The target is a KTSC domain-containing protein from an unclassified Pseudomonas.

Target sequence: MQRYKNLSGESGVIAFEIREGAILIEFHDQSLYLYNTEKPGTAALAQLQKLANAGQGLNSYITRHIGKNYFDKIR

Starting antibody Fv, numbered sequentially along each chain: VH: EVQLVQSGAEVKKPGESLKISCQAFGYSFTSHSIEWIRQMPGQGLEWIGLIIPGSSYTNYNENFKGQATLSADKSSSTAYLQWSSLKASDTAMYFCAREVHIRDIFSLLAYWGQGTMVTVSS VL: DVVMTQTPLSLPVTPGEPASISCTSGQSYLDDDGFSYLHWYLQKPGQSPKLLIYKVSNRASGVPDRFSGSGSGTDFTLKISRVEAEDVGVYFCSQGLDIRSTFGQGTKLEIK

The predicted pose of the binder on its target:
């Protein structure tokens, strides 16, 4: 898992792992979510990967665009 | 400290357009969504929509599609609500609000602007 | 879409007495772990809404402990153990599980 830069200082995202066709995202409460080409789909997945690397805007994109449309909640 | 400062009250006639502003202070403007909520006199809160300034993503209440337009100017850290062809029934207090991230995929509205009173009278 | 129903809509109270406000939805607001993301706001006269209670029972910063929230599933309650004059205003419940924000109709608390 790679540390999220958290450039705003207010994000609840702490870490992520980019995979081929997927991303894992970990929040400060230790919850872990899997996103892929099925959910939320290819376009949203690409945006998640881009925002994860940028270090800002990821949390709002998840809360306001993705919502519950993750593929799996791993923990 | 996070603050949202809205433009001043407006008096309009039916058929005129509206553009009100919400200037953000104390945080990275592109890191959080801005939402717009209105309150007609003596009424409850109606969600208008949201904008994610960093991505230009918008989402609108179905009842206001075609009437409300949300935009943001990153250089001034300002969100805008535009309303076309106002009706007397659009008389309301208009609020902007910013989400707070509660450490998972859910959020809530904790920071509210002071409101902009818009009066539409013939 | 999700409908949130508050009762009562008008709540006249004698100072020093308790008050109770209910919020009911037609749909459960439990996440995958069984947690509810129901929030309460207070809009004092002439002011913007302010967060009062988040995630059912957590008081926001600066909120007195005479305010408490409870409930689960579809039924939630805000209680004020001893109403003070500064508590007048409109109370709204709101859900936090959807992308779009939704609010109850509001409960206007007034001093008799």
């Amino acid at each position: 898992m790679q540390r999220y830069k958290n450039l705003s200082g207010e994000s609840g995202v702490i870490a992520f792992e980019i995979r081929e066709g997927a991303i894992l995202i970990e929040f400060h409460d230790q919850s872990l979510y899997l996103y892929n080409t099925e959910k939320p789909g290819t376009a949203a997945l690409a945006q998640l990967q881009k925002l994860a690397n940028a270090g800002q805007g990821l949390n709002s994109y998840i809360t306001r665009h993705i919502g519950k449309n993750y593929f799996d909640k791993i923990r | 400290e996070v603050q949202l400062v809205q433009s001043g009250a407006e008096v309009k006639k039916p058929g005129e357009s509206l553009k009100i502003s919400c200037q953000a202070f104390g945080y990275s403007f592109t890191s959080h969504s801005i939402e717009w909520i209105r309150q007609m006199p003596g009424q409850g809160l109606e969600w208008i929509g949201l904008i994610i300034p960093g991505s230009s993503y918008t989402n609108y209440n179905e009842n206001f599609k075609g009437q409300a337009t949300l935009s943001a100017d990153k250089s001034s850290s300002t969100a805008y609500l535009q309303w076309s062809s106002l009706k007397a029934s659009d008389t309301a207090m208009y609020f902007c609000a910013r989400e707070v991230h509660i450490r998972d995929i859910f959020s809530l509205l904790a920071y509210w602007g002071q409101g902009t009173m818009v009066t539409v009278s013939s | 879409d999700v409908v949130m129903t508050q009762t009562p809509l008008s709540l006249p109270v004698t100072p020093g007495e308790p008050a109770s406000i209910s919020c009911t939805s037609g749909q459960s607001y439990l996440d995958d772990d069984g947690f509810s993301y129901l929030h309460w706001y207070l809009q004092k006269p002439g002011q913007s809404p302010k967060l009062l209670i988040y995630k059912v029972s957590n008081r926001a910063s600066g909120v007195p402990d005479r305010f408490s929230g409870s409930g689960s599933g579809t039924d939630f309650t805000l209680k004020i153990s001893r109403v003070e004059a500064e508590d007048v205003g409109v109370y709204f419940c709101s859900q936090g599980l959807d992308i779009r924000s939704t609010f109850g109709q509001g409960t206007k608390l007034e001093i008799k």

All structures here are computed, and calculation rather than measurement decides whether a replacement helps, harms or preserves binding.

## Heavy-chain 104

Is heavy-chain Asp104→Asn expected to improve, impair or maintain binding? It likely improves it.

In CDR-H3, Asp104 sits close to the target's Asp29, negative charge against negative charge. Neutral Asn hydrogen-bonds to Asp29, rests against target Phe27 and Tyr33, and makes a backbone hydrogen bond with target Asn59. Turning repulsion into attraction probably outweighs losses elsewhere, including the salt bridge from heavy-chain Glu99 to target Arg64. This mutant becomes the current lead.

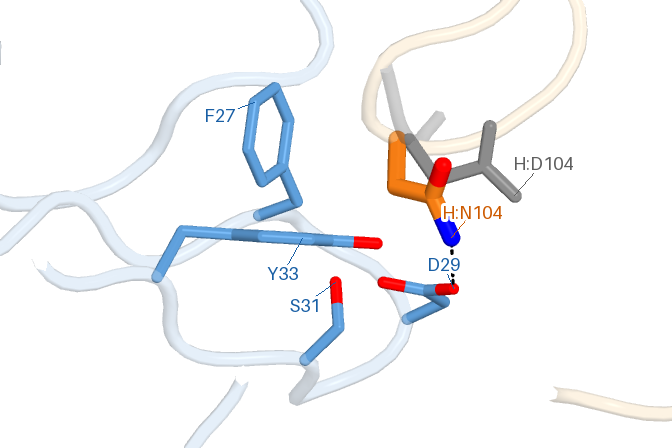
Heavy-chain Asp104→Asn beside target Phe27, Asp29, Ser31 and Tyr33, with the old side chain gray, the new one orange and the target's residues blue. These views use one predicted model apiece and draw its polar contacts as dashes; the text goes by what most predictions agree on, which may be fewer bonds.

## Heavy-chain 101 and 105, light-chain 98

Suppose heavy-chain His101→Phe + heavy-chain Ile105→Phe + light-chain Asp98→Gln were introduced. What would happen? Predicted binding would improve.

Phe101 keeps histidine's contacts with target Asn59 and Ser60. Phe105 adds target Gly67 to isoleucine's partners, Phe27, Tyr33, Ile62, Lys68 and Tyr70, a largely nonpolar patch that plausibly suits a ring. Light-chain 98 only grazes target Arg64 either way, and the heavy-chain Glu99 salt bridge returns. No single replacement can take the credit, and all three are carried forward.

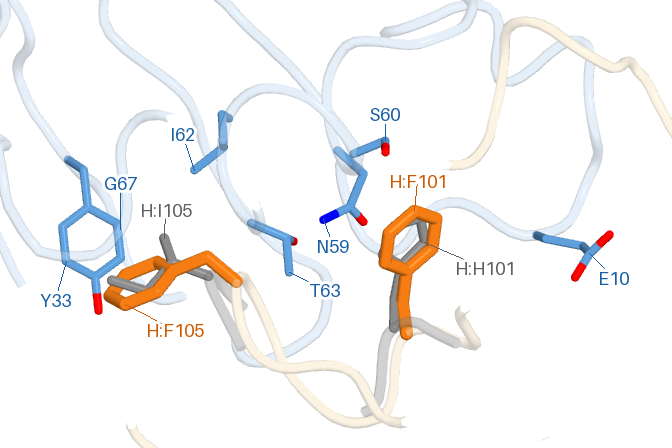
Heavy-chain His101→Phe + Ile105→Phe among target Glu10, Tyr33, Asn59, Ser60, Ile62, Thr63 and Gly67.

## Heavy-chain 106

How would heavy-chain Phe106→Gln change engagement with the target? It strengthens the modelled engagement.

Both side chains merely brush target Thr63 and Lys68, so direct contacts do not explain the gain. A polar residue may suit this lightly engaged CDR-H3 position better. Elsewhere, heavy-chain Glu99 recovers a hydrogen bond to Thr63 and close contact with target Arg64. Gln106 joins the current lead.

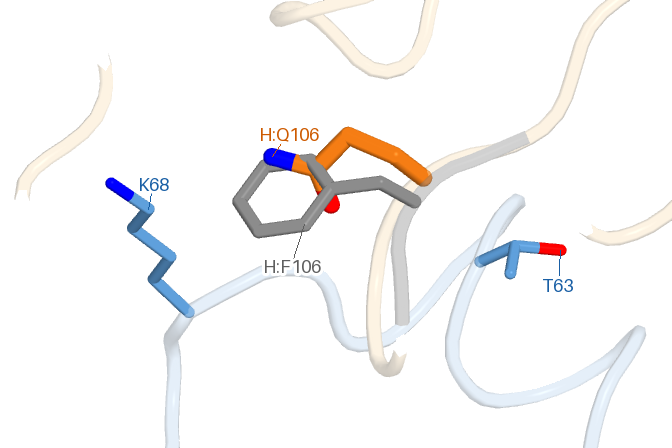
Heavy-chain Phe106→Gln near target Thr63 and Lys68.

## Light-chain 97

Is the light-chain Leu97→Lys mutant predicted to strengthen or weaken binding? Neither; predicted binding stays about the same.

Leu97, in CDR-L3, has only a glancing contact with target Lys68, and the new lysine has no lasting partner. There seems to be little to lose here. The current lead keeps Leu97.

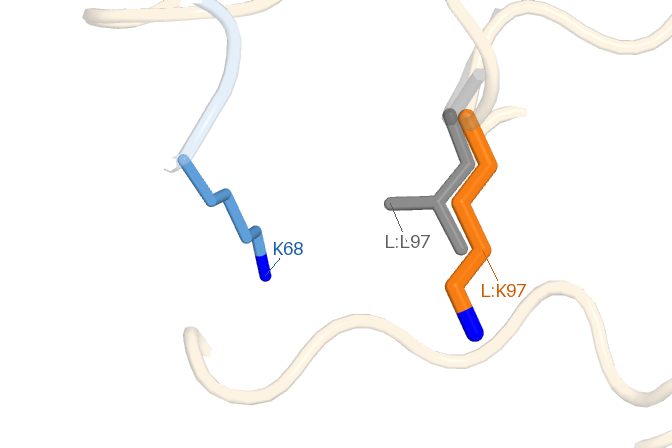
Light-chain Leu97→Lys near target Lys68.

## Heavy-chain 52

Should heavy-chain Ile52→Pro improve, impair or maintain binding? It likely impairs it severely.

Ile52, in CDR-H2, lies against Ser60, Tyr61 and Arg64 of a target helix. With proline, the complex cannot be modelled reliably, so the new contacts are unknown. Proline may both remove that nonpolar cover and distort the backbone. Ile52 stays.

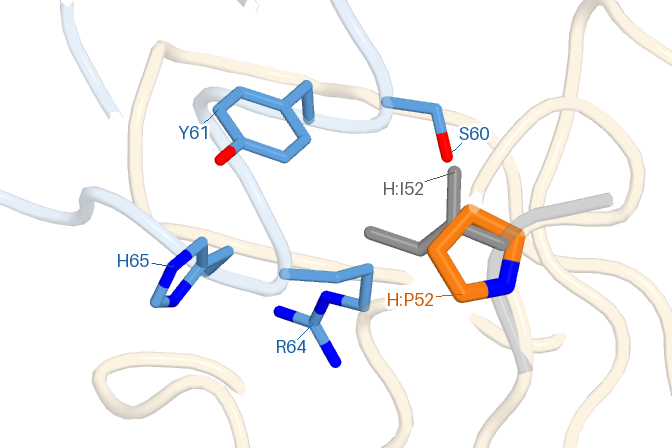
Heavy-chain Ile52→Pro, laid onto the earlier design's pose, by target Ser60, Tyr61, Arg64 and His65.

## Heavy-chain 55 and 99, light-chain 99

What would happen with heavy-chain Ser55→Thr + heavy-chain Glu99→Val + light-chain Ile99→Pro? Binding would probably weaken sharply.

In the current lead, Ser55 touches target Tyr61, while Glu99 hydrogen-bonds to target Ser60 and Thr63 and pairs with Arg64. Light-chain Ile99 holds Arg64 through a backbone hydrogen bond and also meets target His65 and Gly67. The mutant yields no trustworthy arrangement. Valine cannot supply glutamate's charge and proline restricts the backbone, but the blame cannot be divided. None is kept.

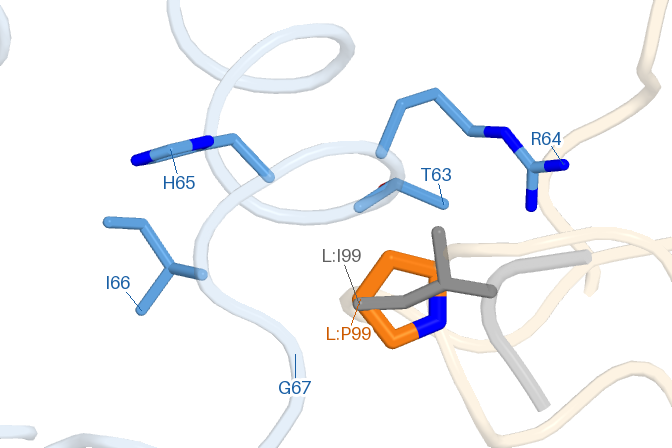
Light-chain Ile99→Pro with target Thr63, Arg64, His65, Ile66 and Gly67.

## Heavy-chain 104

How would heavy-chain Asn104→Pro affect engagement? It is predicted to weaken it.

Asn104 now hydrogen-bonds to target Asp29 and Ser31, and through its backbone to target Asn59. Proline, which has no hydrogen-bond donor, retains only the contact with target Phe27. Nonpolar contact alone seems insufficient at this site, and Asn104 remains.

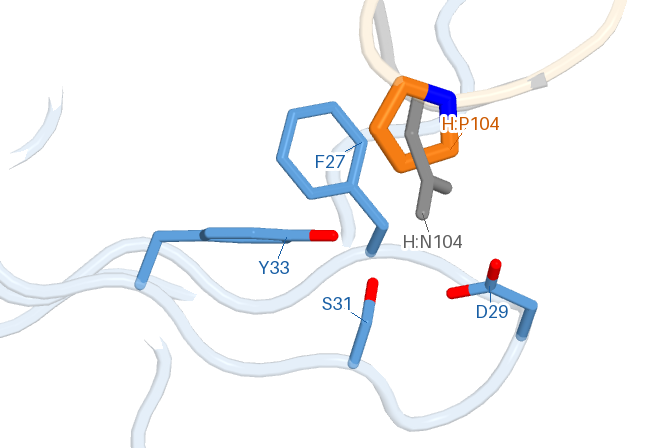
Heavy-chain Asn104→Pro beside target Phe27, Asp29, Ser31 and Tyr33.

## Heavy-chain 30, light-chain 32

Is heavy-chain Thr30→Ser + light-chain Asp32→Ser predicted to strengthen or weaken binding? It is predicted to strengthen it.

In CDR-H1, Thr30 skims target Gln56 and Gly57, whereas the smaller serine settles against Gln56. In CDR-L1, position 32 trades a salt bridge with target Lys68 for a hydrogen bond. Heavy-chain Ser31 also gains a backbone hydrogen bond with target Ser60. A closer CDR-H1 fit may help, though neither replacement is tested alone. Both enter the current lead.

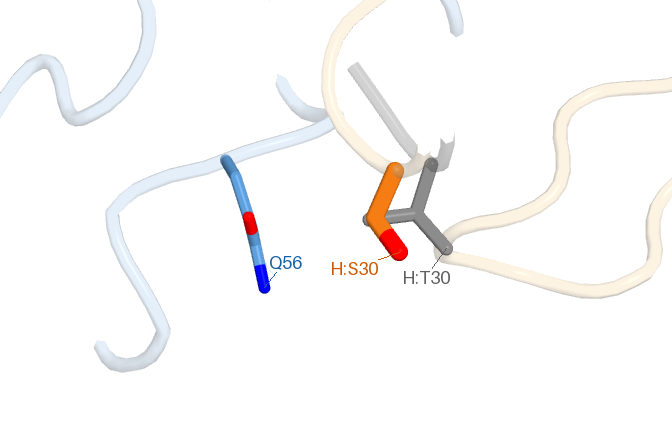
Heavy-chain Thr30→Ser beside target Gln56.

## Heavy-chain 103

Is heavy-chain Arg103→Gly likely to improve, impair or maintain binding? It likely improves it.

Arg103 forms a salt bridge with target Asp29, and glycine makes no persistent contact. Heavy-chain Ser33 regains contact with target Arg64, but heavy-chain Ser31 and Asn104 lose backbone hydrogen bonds. The contacts do not account for the result; glycine may let CDR-H3 bend with less strain. This mutant becomes the current lead.

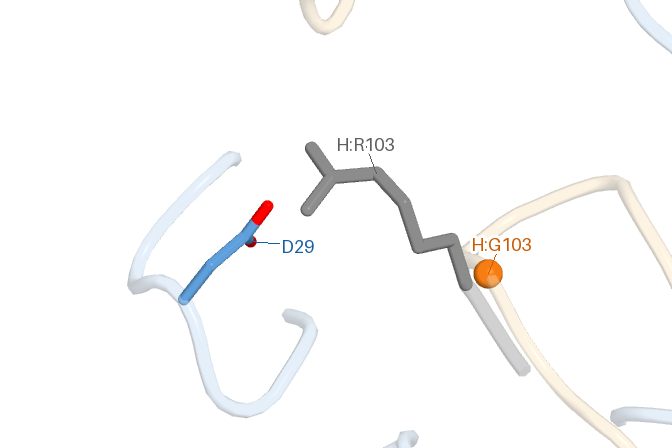
Heavy-chain Arg103→Gly near target Asp29.

## Heavy-chain 33 and 35, light-chain 99

Suppose the binder carried heavy-chain Ser33→Ala + heavy-chain Glu35→Asp + light-chain Ile99→Lys. What then? Its binding would probably change very little.

Ala33 preserves the backbone hydrogen bond with target Ser60 but lets go of target Arg64. Asp35 keeps the salt bridge to Arg64. Lys99 still lies along Arg64 and target His65, without isoleucine's backbone hydrogen bond. Keeping position 33 small and position 35 acidic may be enough. The current lead is unchanged.

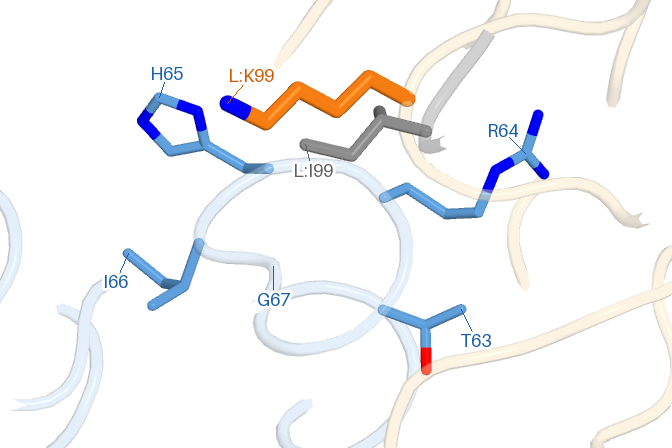
Light-chain Ile99→Lys with target Thr63, Arg64, His65, Ile66 and Gly67.

## Heavy-chain 35

How would heavy-chain Glu35→Leu alter engagement? It weakens the computed engagement.

Leucine touches target Arg64 but cannot replace the salt bridge. Heavy-chain Glu99 also loses its close fit against Arg64 and its hydrogen bond to target Thr63. Since the Asp35 mutant holds up, negative charge appears to matter more here than length. Glu35 stays.

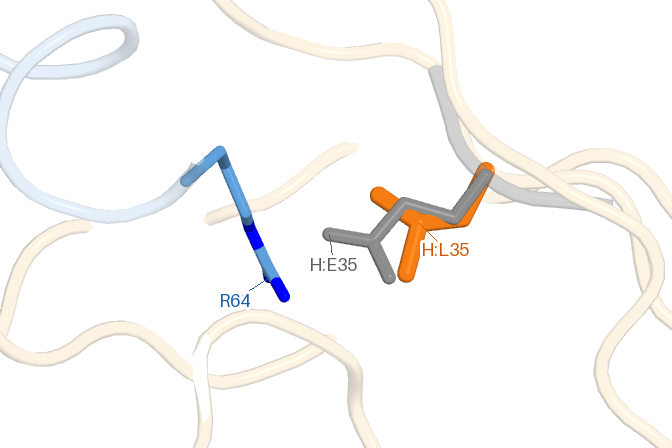
Heavy-chain Glu35→Leu beside target Arg64.

## Heavy-chain 28 and 33, light-chain 99

Is heavy-chain Ser28→Asn + heavy-chain Ser33→Asn + light-chain Ile99→Tyr predicted to strengthen or weaken binding? The prediction is weaker binding.

Asn28 keeps serine's contacts with target Ser8 and Gln56 and adds Leu7. Tyr99 extends to target Ile66 and Gly67 but loses the backbone hydrogen bond with target Arg64. Asn33 no longer rests on Arg64, and heavy-chain Glu99 loses its salt bridge there. Disturbance around that arginine may outweigh the added contacts, though no one replacement is isolated. All are dropped.

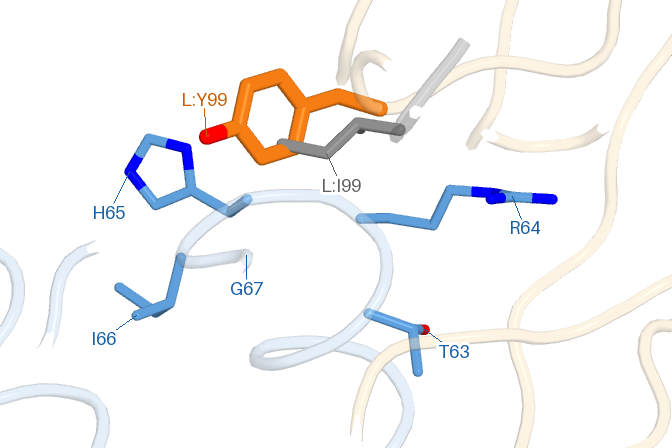
Light-chain Ile99→Tyr with target Thr63, Arg64, His65, Ile66 and Gly67.

## Heavy-chain 101 and 104

Would heavy-chain Phe101→Val + Asn104→Ser improve, impair or maintain binding? It likely impairs it greatly.

Phe101 spans target Ser11, Asn59, Ser60 and Thr63, while valine reaches only Asn59 and Thr63. Ser104 still touches target Phe27 and gains a backbone hydrogen bond with Asn59, but loses the bonds to target Asp29 and Ser31. Shortening both side chains probably loosens CDR-H3's grip, with each one's share unknown. Neither is adopted.

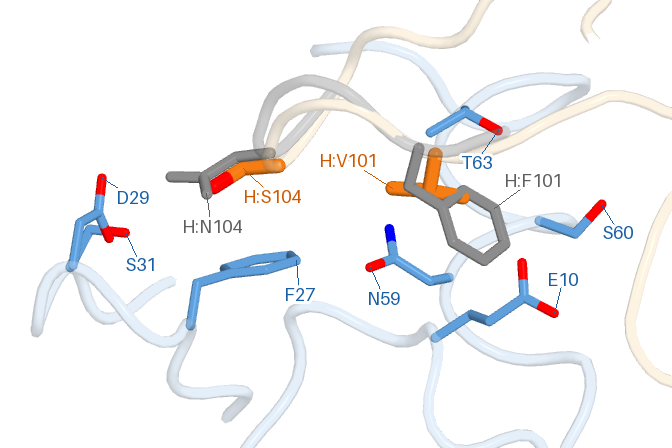
Heavy-chain Phe101→Val + Asn104→Ser among target Glu10, Phe27, Asp29, Ser31, Asn59, Ser60 and Thr63.

## Heavy-chain 33 and 52

What if heavy-chain Ser33→Asn + Ile52→Asn were introduced? Binding would probably weaken.

Asn33 gains contacts with target Ser60 but leaves Arg64. Polar Asn52 only skims target Gly57, Ser60 and Tyr61, where isoleucine fits snugly against the helix. As in the earlier Asn33 mutant, heavy-chain Glu99 loses its salt bridge to Arg64. That suggests crowding at position 33, though lost nonpolar contact at 52 could also be responsible. The current lead stands.

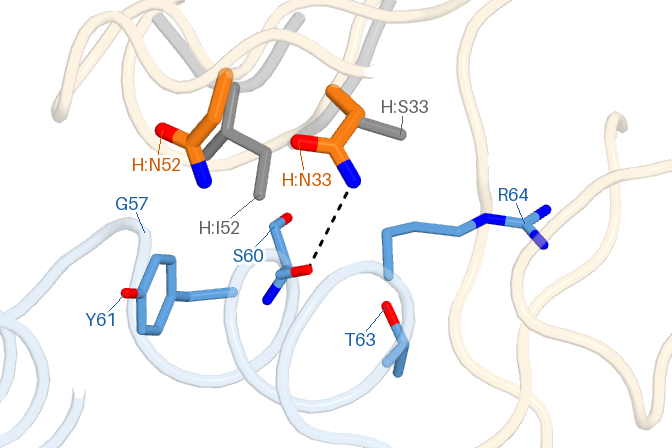
Heavy-chain Ser33→Asn + Ile52→Asn by target Gly57, Ser60, Tyr61, Thr63 and Arg64.

## Heavy-chain 28

How would heavy-chain Ser28→Thr change engagement? It leaves predicted engagement essentially unchanged.

Threonine keeps serine's contact with target Ser8 but loses the hydrogen bond to target Gln56, which therefore seems to contribute little. Ser28 is retained.

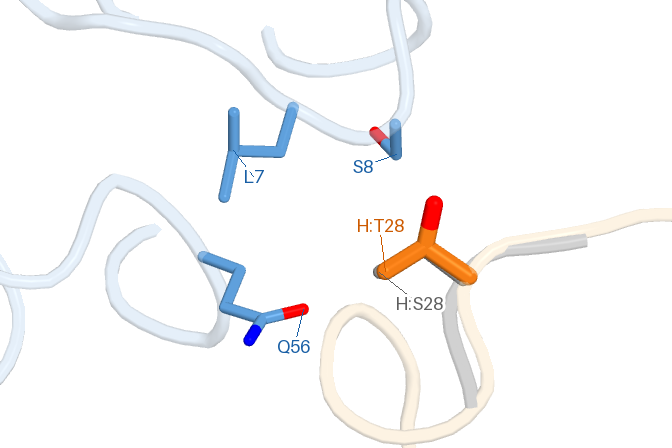
Heavy-chain Ser28→Thr near target Leu7, Ser8 and Gln56.

## Heavy-chain 33

Is heavy-chain Ser33→Lys predicted to strengthen or weaken binding? It is predicted to weaken it drastically.

Ser33 makes a backbone hydrogen bond with target Ser60 and nestles against Arg64. With lysine, no dependable model of the complex emerges. A long, positive side chain would presumably crowd and repel the arginine, consistent with the Ala33 mutant holding up and both Asn33 mutants declining. Ser33 stays.

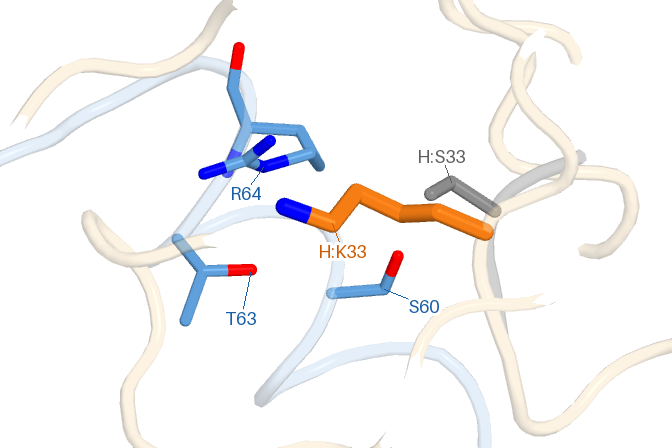
Heavy-chain Ser33→Lys, laid onto the earlier design's pose, by target Ser60, Thr63 and Arg64.

## Heavy-chain 28

Is heavy-chain Ser28→His expected to improve, impair or maintain binding? It likely maintains it.

Histidine gives up the hydrogen bond to target Gln56 and lies against that residue, Leu7 and Ser8. As with threonine, this CDR-H1 position appears tolerant, and the current lead keeps serine.

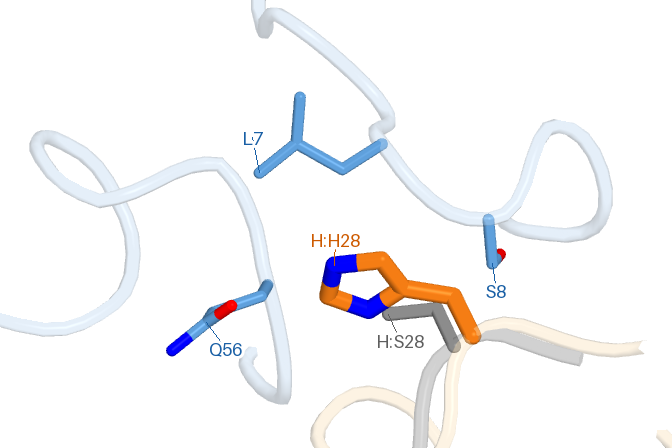
Heavy-chain Ser28→His near target Leu7, Ser8 and Gln56.

## The resulting design

Which design comes out best? The mutant completed by heavy-chain Arg103→Gly, which has a confidently modelled interface and is predicted to bind far better than the start. It carries heavy-chain Thr30→Ser + His101→Phe + Arg103→Gly + Asp104→Asn + Ile105→Phe + Phe106→Gln and light-chain Asp32→Ser + Asp98→Gln.

Final sequence: VH: EVQLVQSGAEVKKPGESLKISCQAFGYSFSSHSIEWIRQMPGQGLEWIGLIIPGSSYTNYNENFKGQATLSADKSSSTAYLQWSSLKASDTAMYFCAREVFIGNFQSLLAYWGQGTMVTVSS VL: DVVMTQTPLSLPVTPGEPASISCTSGQSYLDSDGFSYLHWYLQKPGQSPKLLIYKVSNRASGVPDRFSGSGSGTDFTLKISRVEAEDVGVYFCSQGLQIRSTFGQGTKLEIK

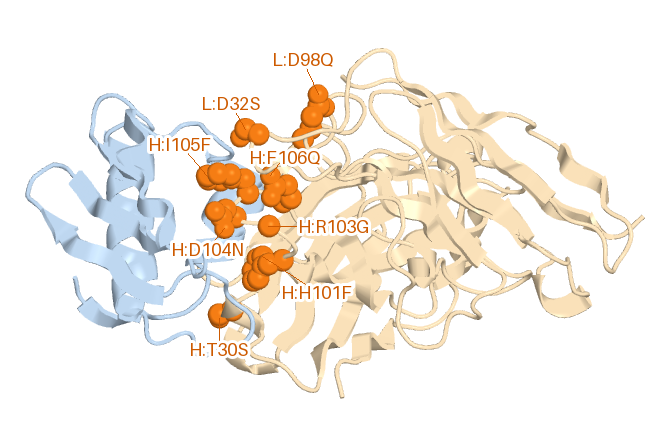
The whole final complex, with the target pale blue, the binder pale orange and side chains that differ from the start as orange spheres.

## What the target wants

What do the predictions favor? Around target Arg64 and its helix, they favor acids at heavy-chain 35 and 99, a small residue at heavy-chain 33 and nonpolar Ile at heavy-chain 52, with light-chain Ile99 alongside.

In CDR-H3, the best models have broad aromatic side chains: Phe101 over target Asn59, Ser60 and Thr63, and Phe105 against target Tyr33, Ile62, Lys68 and Tyr70. Neutral Asn104 hydrogen-bonds to target Asp29 and Ser31, and glycine at 103 and glutamine at 106 are preferred despite making little contact. Heavy-chain 28 and light-chain 97 tolerate the replacements tried.

The predictions argue against an acid facing target Asp29, bulk or positive charge at heavy-chain 33, a nonpolar residue at heavy-chain 35, proline at heavy-chain 52 or 104, and shortening heavy-chain 101 and 104 together.